Designing a nanobody against a Cupriavidus DUF2188 protein

The target is a DUF2188 domain-containing protein from Cupriavidus.

Target sequence: MPNVHVVPSGGKWKVEVERGTQDTPTYDSEDAAIVAATALARKLQGELLVHGADGAIRIRNSFGNDARDVRR

Starting nanobody, numbered sequentially: QVQLVESGGGLVQTGDSLRLSCAASGRTSSIKIMGWFRQAPGKERELVAAILRIVDLTYYADFAKGRFTISRDNAKNMLYLRMSSLKPEDTAVYYCAADTEYAGWTDAEDYDYWGQGTQVTVSS

The predicted pose of the binder on its target:
């Protein structure tokens, strides 16, 4: 399940994909980062994780819910 | 700087539905997350559901899943909670809350602004 992280970084926000590319975009607002990260997590059917300055996860949302898994 | 006013509480019977509303006023553009909490007598305030302002993401407590629906209308600065299949265990004061800093969405401590609460009583 690919995880998409919103991470504060020096007064800006980065959007990082686990096991993805190392070139991550930065955003001047947390709202913009969350909009971008949400769209990406939805496309990848992964999880959105929004981090606080202390590293703790503040918001977590899964788009790949077990309730929609019809395979065995 | 944000004011929240709940409405829609009342006395209902087991199995009934009820829709709660919360009107936000003041600096509503600063709101990042809104949520519904409830507090039963002798218990701590607990999350019912939360929703982000900027994207359509929701979180539900386990007891609310399948029975309650949070929604919002950003143009009207309204938050809603539609509750169905109500049980006596749902009896509580229901609070509207707003977070302005993306501090989190499950813990009451992370919310900056609170309404006065609206009583919901579900009789057996």
């Amino acid at each position: 399940m690919p995880n998409v992280h919103v991470v504060p970084s020096g007064g800006k926000w980065k959007v990082e994909v686990e096991r993805g590319t190392q070139d991550t975009p930065t955003y001047d607002s947390e709202d913009a980062a969350i909009v971008a990260a949400t769209a990406l997590a939805r496309k990848l059917q992964g999880e959105l994780l929004v981090h606080g300055a202390d590293g703790a996860i503040r918001i977590r949302n899964s788009f790949g819910n077990d309730a929609r898994d019809v395979r065995r | 700087q944000v004011q929240l006013v709940e409405s829609g509480g009342g006395l209902v019977q087991t199995g009934d539905s009820l829709r709660l509303s919360c009107a936000a006023s003041g600096r509503t553009s600063s709101i990042k997350i809104m949520g519904w909490f409830r507090q039963a007598p002798g218990k701590e305030r607990e999350l019912v559901a939360a929703i982000l302002r900027i994207v359509d993401l929701t979180y539900y407590a386990d007891f609310a899943k399948g029975r309650f629906t949070i929604s919002r209308d950003n143009a009207k600065n309204m938050l809603y909670l539609r509750m169905s299949s109500l049980k006596p265990e749902d009896t509580a004061v229901y609070y509207c809350a707003a977070d302005t800093e993306y501090a989190g969405w499950t813990d009451a401590e992370d919310y900056d602004y609170w309404g006065q609460g609206t009583q919901v009583t579900v009789s057996s």

Every structure and outcome here is a computer prediction, and nothing has been measured in a lab.

Introduce Ile54Val/Ala103Gln/Trp105Arg and what you get is an improvement in predicted binding. In the binder's CDR2, the shorter Val54 keeps isoleucine's contact with target Val35 and adds Asp31. In CDR3, Gln103 loses alanine's backbone hydrogen bond to target Arg58, and Arg105 only grazes the strand where tryptophan rested on Ile59. These contacts don't clearly explain the gain, but all three swaps enter the baseline, the best design so far.

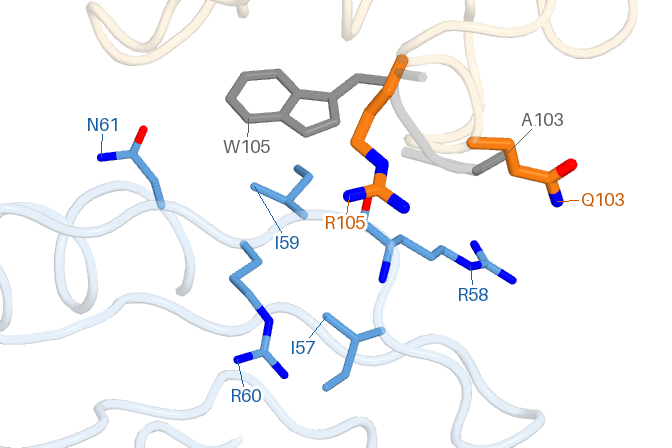
Trp105Arg and Ala103Gln beside target Arg58, Ile59 and Arg60, with old side chains gray, new ones orange and target residues blue. Dashes in these pictures mark polar contacts in a single prediction; the text counts only contacts that most of the models share.

Against the baseline, the Leu57Trp/Tyr102Glu/Arg105Thr variant loses heavily on predicted affinity. It has no reliable placement on the target. Binder Leu57 had nestled against target Thr38, Asn61 and Phe63, while Tyr102 lay against Glu30, Ile34 and Ile59 and hydrogen-bonded to Asp31. Disturbing either could be costly, and the baseline stays.

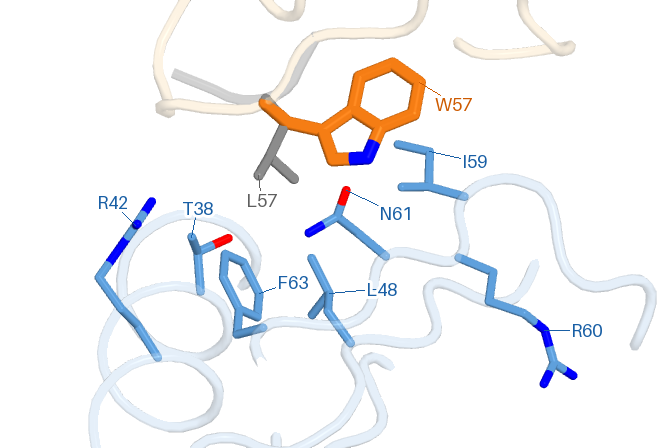
Leu57Trp laid onto the earlier pose, near target Thr38, Asn61 and Phe63.

With Tyr102Asp alone, affinity will probably fall sharply, and again no convincing complex forms. Tyrosine offers a ring for the target's two isoleucines along with a hydrogen bond for Asp31. Aspartate removes the ring and brings negative charge toward target Glu30 and Asp31, a likely double penalty. Tyr102 stays.

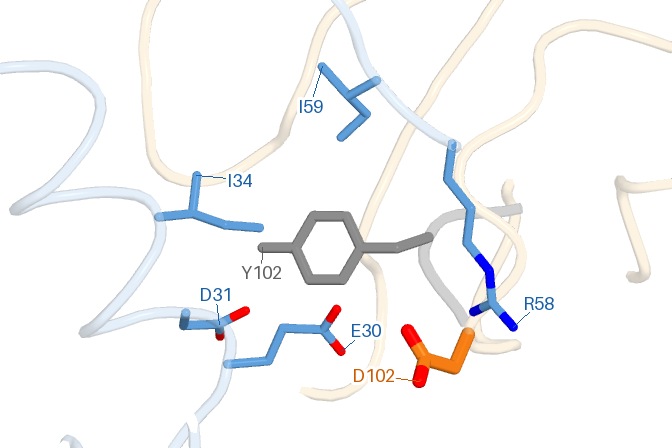
Tyr102Asp laid onto the earlier pose, near target Glu30, Asp31, Ile34 and Ile59.

Restore tryptophan with Arg105Trp and predicted binding improves. Where arginine merely brushed the strand, the broad ring settles on target Ile59, and binder Ile33 in CDR1 regains contact with the same residue. Covering this hydrophobic side chain plausibly explains the gain. Trp105 joins Val54 and Gln103 in the baseline.

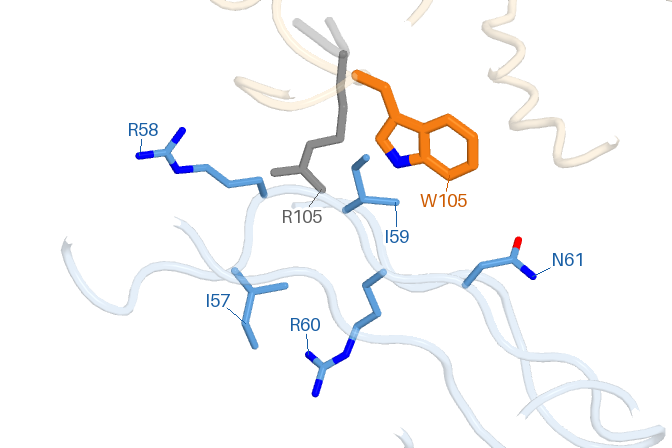
Arg105Trp beside target Arg58, Ile59 and Arg60.

Next to this baseline, Thr106Ile loses by a wide margin on predicted affinity. The CDR3 threonine sat against Arg71 in the target's tail, whereas isoleucine finds no lasting partner. Binder Ile33 and Tyr102 also lose touch with target Ile59, so the larger, nonpolar side chain seems to unsettle the wider interface. The swap is dropped.

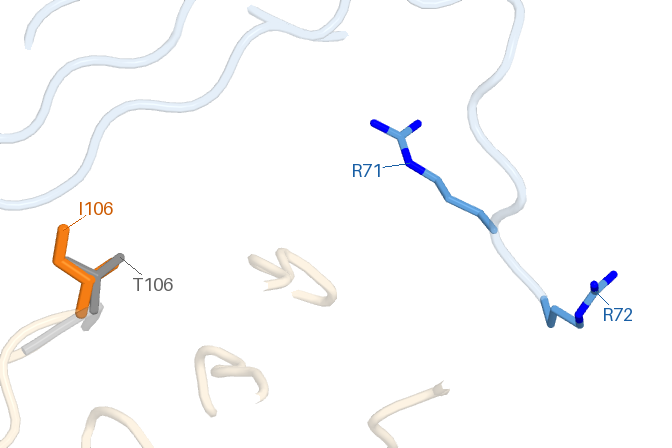
Thr106Ile with target Arg71 and Arg72.

With Thr106Val, affinity is expected to decrease, though less steeply. Valine has roughly threonine's shape with a methyl in place of the hydroxyl, yet it gives up target Arg71 and only skims Arg72. Together with the isoleucine result, this suggests that both the hydroxyl and the small size matter. Thr106 stays.

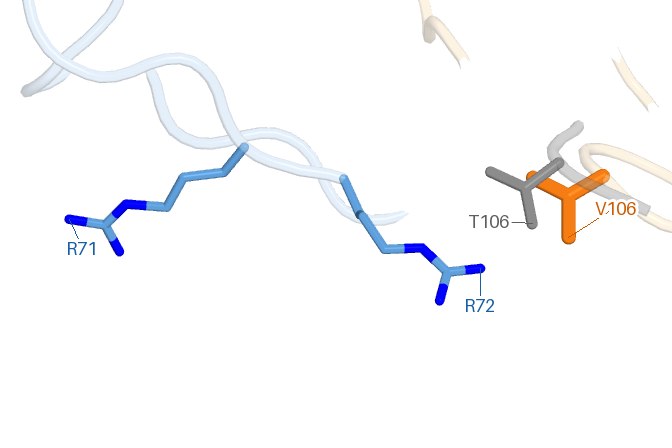
Thr106Val with target Arg71 and Arg72.

Introduce Val55Thr/Leu57Ile/Gln103Ser and the result is a large decline in predicted binding, with no dependable pose. Binder Val55 had rested on target Val35 and Thr38, Leu57 had reached Thr38, Asn61 and Phe63, and Gln103 had a backbone hydrogen bond to Arg72. Added polarity at 55 or altered branching at 57 might spoil the fit, but the effects can't be separated. None is kept.

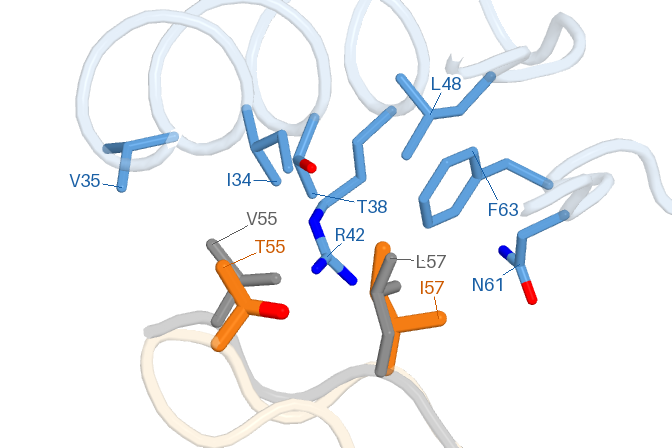
Leu57Ile and Val55Thr laid onto the earlier pose, near target Val35, Thr38, Asn61 and Phe63.

The Tyr59Phe/Thr106Asp variant trails the baseline badly on predicted affinity. Binder Tyr59 and Thr106 both touched target Arg71, the tyrosine also making a hydrogen bond. Neither replacement holds a contact, even though aspartate could in principle pair with arginine. The binder shifts and its Trp105 leaves target Ile59. Both swaps are discarded.

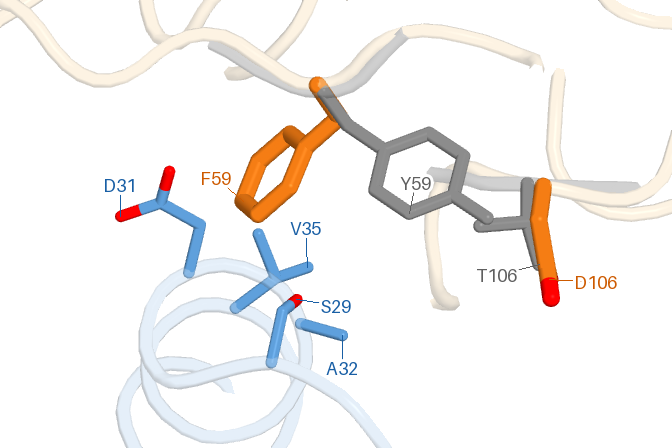
Tyr59Phe and Thr106Asp, with the old binder laid onto the new pose, near target Ser29, Asp31, Ala32 and Val35.

Given Lys32Arg/Ile33Leu/Tyr102His, affinity will probably drop a long way, and the binder's position becomes uncertain. Binder Lys32 had formed a salt bridge with target Asp31, and Ile33 had touched Ile59. The smaller, more polar histidine may be a poor stand-in for Tyr102, although the two CDR1 swaps could also contribute. The baseline holds.

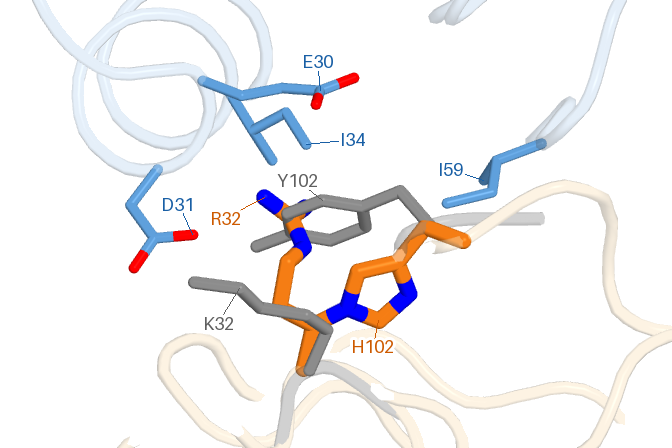
Tyr102His and Lys32Arg laid onto the earlier pose, near target Glu30, Asp31 and Ile34.

Make Ile33Val/Val55Ile and predicted binding declines steeply, leaving no trustworthy pose. One swap trims a carbon from the side chain touching target Ile59, and the other adds one against target Val35 and Thr38. Both remain hydrophobic, which suggests that exact size matters in at least one spot. Neither is kept.

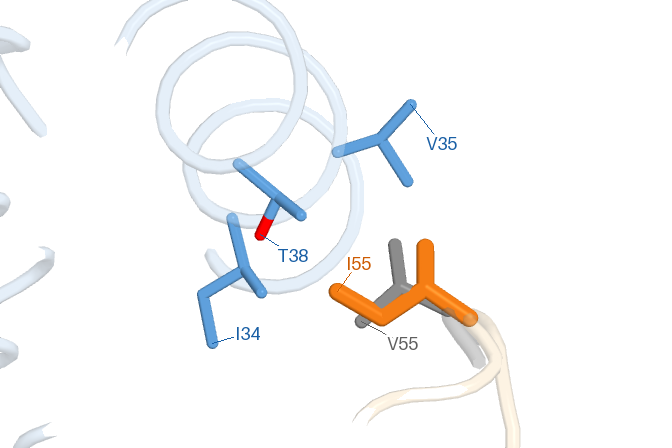
Val55Ile laid onto the earlier pose, near target Ile34, Val35 and Thr38.

Against the baseline, Leu57Lys/Tyr59Gly/Gly104Ile loses heavily on predicted affinity. In a shifted pose, binder Lys57 trades target Thr38 and Phe63 for Leu48 and a hydrogen bond to Asn61. Gly59 loses tyrosine's hold on target Arg71, while Ile104 leans on Arg58, which glycine hardly reached. Binder Leu47 and Trp105 pick up target Phe63, and Trp105 bonds backbone to backbone with Arg58. The new contacts apparently don't repay the losses, and the variant is set aside.

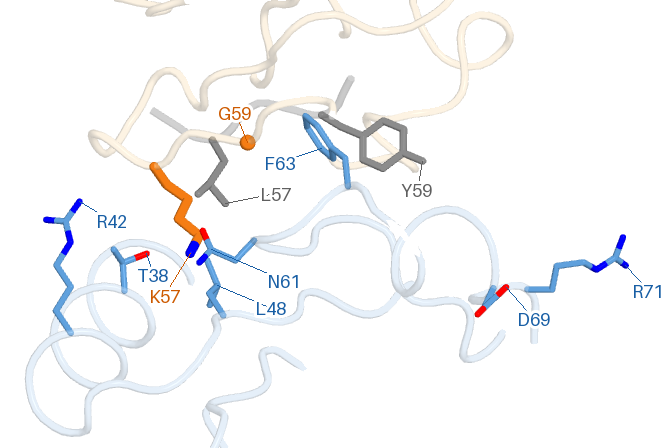
Leu57Lys and Tyr59Gly near target Leu48, Asn61, Phe63 and Arg71.

With Asp56Gly/Leu57Gly/Tyr59Gly, expect a large fall in affinity. No credible complex emerges. Binder Asp56 only grazed target Arg42, but Leu57 and Tyr59 made substantial contacts. Three glycines strip away these side chains and probably loosen CDR2 as well. The baseline is unchanged.

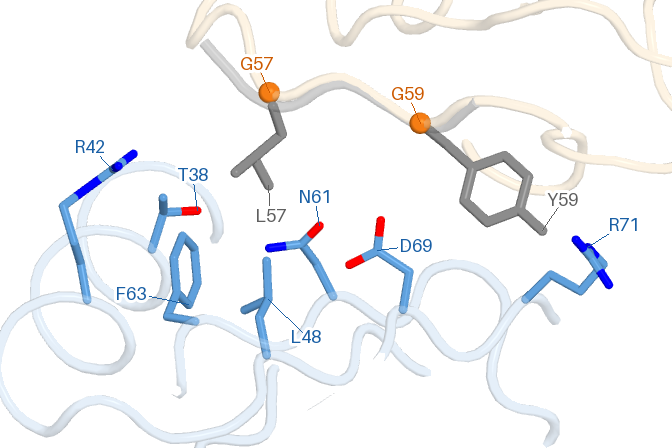
Leu57Gly and Tyr59Gly laid onto the earlier pose, near target Thr38, Asn61, Phe63 and Arg71.

Introduce Leu52Asn and you get a major decline in predicted binding. The CDR2 leucine sat against target Ile59, but with asparagine the binder docks differently and the new residue just brushes target His51. The two side chains are similar in size, so lost hydrophobic character is the likely cause. Leu52 stays.

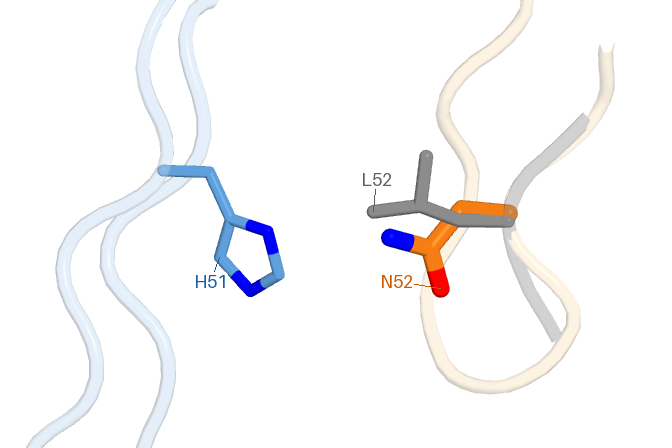
Leu52Asn, with the old binder laid onto the new pose, near target His51.

Against the baseline, Asp99Glu/Trp105Arg wins on predicted affinity, and both swaps carry forward. This time binder Arg105 lies against target Ile59 and Asn61 and hydrogen-bonds to Asn61 and the Arg60 backbone, though binder Ile33 loses Ile59. Arginine's long stem and polar tip suit this mixed surface.

Only Glu99 distinguishes this design from the first trial's, where arginine was loosely engaged and ranked below tryptophan. Neither Asp99 nor Glu99 steadily touches the target, so the benefit is presumably indirect, perhaps through the shape of CDR3.

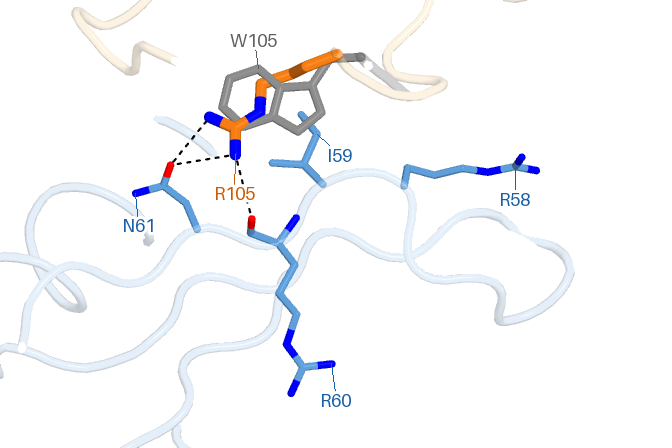
Trp105Arg beside target Ile59, Arg60 and Asn61.

With Leu52Ile/Asp56Gly/Gln103Ser, affinity will probably stay about the same. Binder Ile52 keeps leucine's contact with target Ile59, consistent with a need for a hydrophobic side chain. Gly56 gives up a faint touch on target Arg42, and Ser103 remains as peripheral as glutamine. Binder Val55 gains target Ile34 while Arg105 loses Ile59, possibly an even trade. The baseline stays.

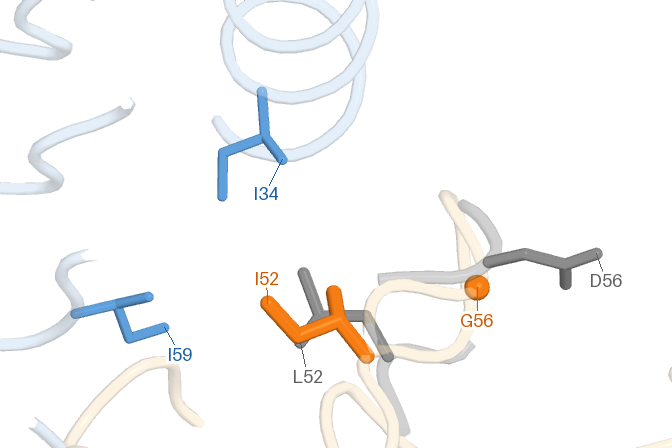
Leu52Ile and Asp56Gly with target Ile34 and Ile59.

Bring in Val55Ala/Gly104Met and predicted binding falls a long way. Binder Ala55 keeps target Thr38 but loses Val35. Met104 forms a backbone hydrogen bond with target Arg58, which glycine only skimmed, and binder Gln103 closes on it too. The pose shifts, however, and binder Arg105 loses Ile59 and both hydrogen bonds, probably outweighing those gains. Neither swap is kept.

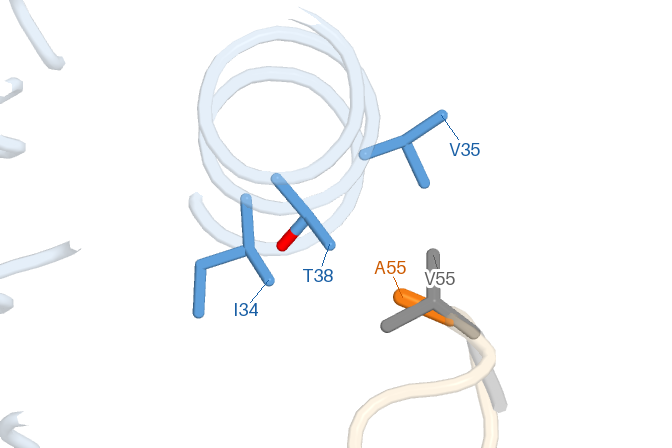
Val55Ala near target Ile34, Val35 and Thr38.

Tested against the current baseline, Tyr102Asp again loses heavily on predicted affinity and has no reliable pose. Binder Glu99 and Arg105 apparently can't make up for replacing the ring with a negative charge beside target Glu30 and Asp31. Tyr102 remains.

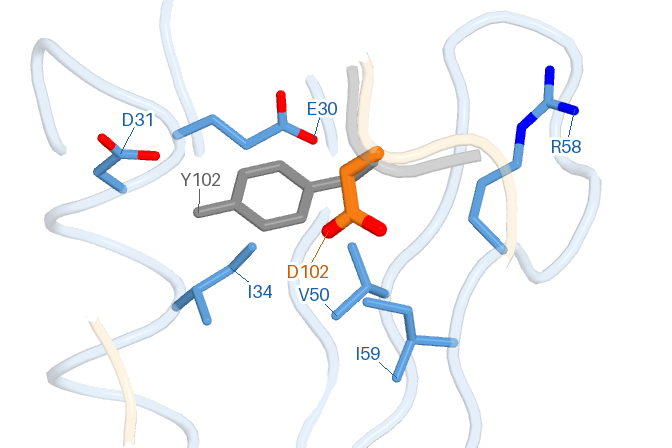
Tyr102Asp laid onto the earlier pose, near target Glu30, Asp31, Ile34 and Ile59.

With Asp56Glu, affinity is expected to stay roughly put. The longer side chain keeps its charge and still only grazes target Arg42, so this binder position seems to contribute little. Asp56 is retained.

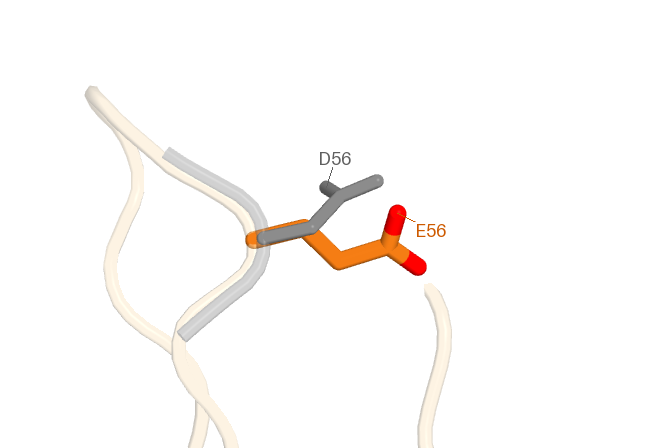
Asp56Glu, with no target residue close enough to be drawn.

The best design overall carries Ile54Val/Asp99Glu/Ala103Gln/Trp105Arg. It is predicted to bind far better than the starting nanobody, and its interface is modelled with confidence.

Final sequence: QVQLVESGGGLVQTGDSLRLSCAASGRTSSIKIMGWFRQAPGKERELVAAILRVVDLTYYADFAKGRFTISRDNAKNMLYLRMSSLKPEDTAVYYCAAETEYQGRTDAEDYDYWGQGTQVTVSS

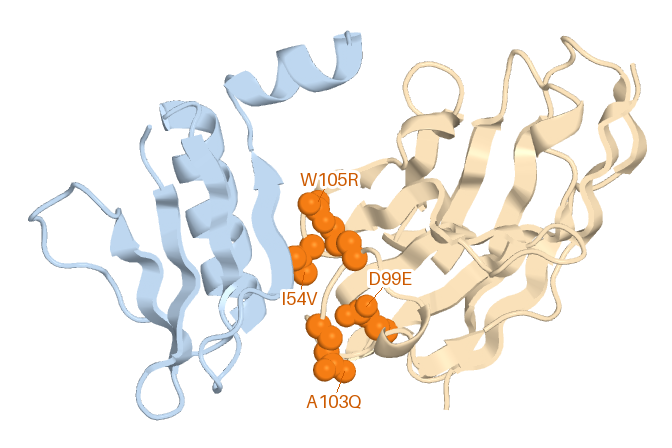
The final complex, with the target pale blue, the binder pale orange and side chains that differ from the start as orange spheres.

For this target, the predictions favor covering the hydrophobic surface at Ile34, Val35 and Ile59 while satisfying the polar groups around it. On the binder, that means tyrosine at 102, leucine or isoleucine at 52, valines at 54 and 55, and leucine at 57 reaching target Asn61 and Phe63. Binder Lys32 and Arg53 supply salt bridges to target Asp31. Arginine at 105 is favored when paired with Glu99, whereas tryptophan does better with Asp99. Binder positions 56 and 103 look tolerant.

The predictions argue against an acid at 102, a polar side chain at 52, and a nonpolar replacement for Thr106. Variants that alter Val55, Leu57 or Tyr59, or enlarge Gly104, also fare poorly, although these swaps only appear in combinations. Every variant that moves the binder from its pose is predicted to bind much more weakly, even when it gains new contacts.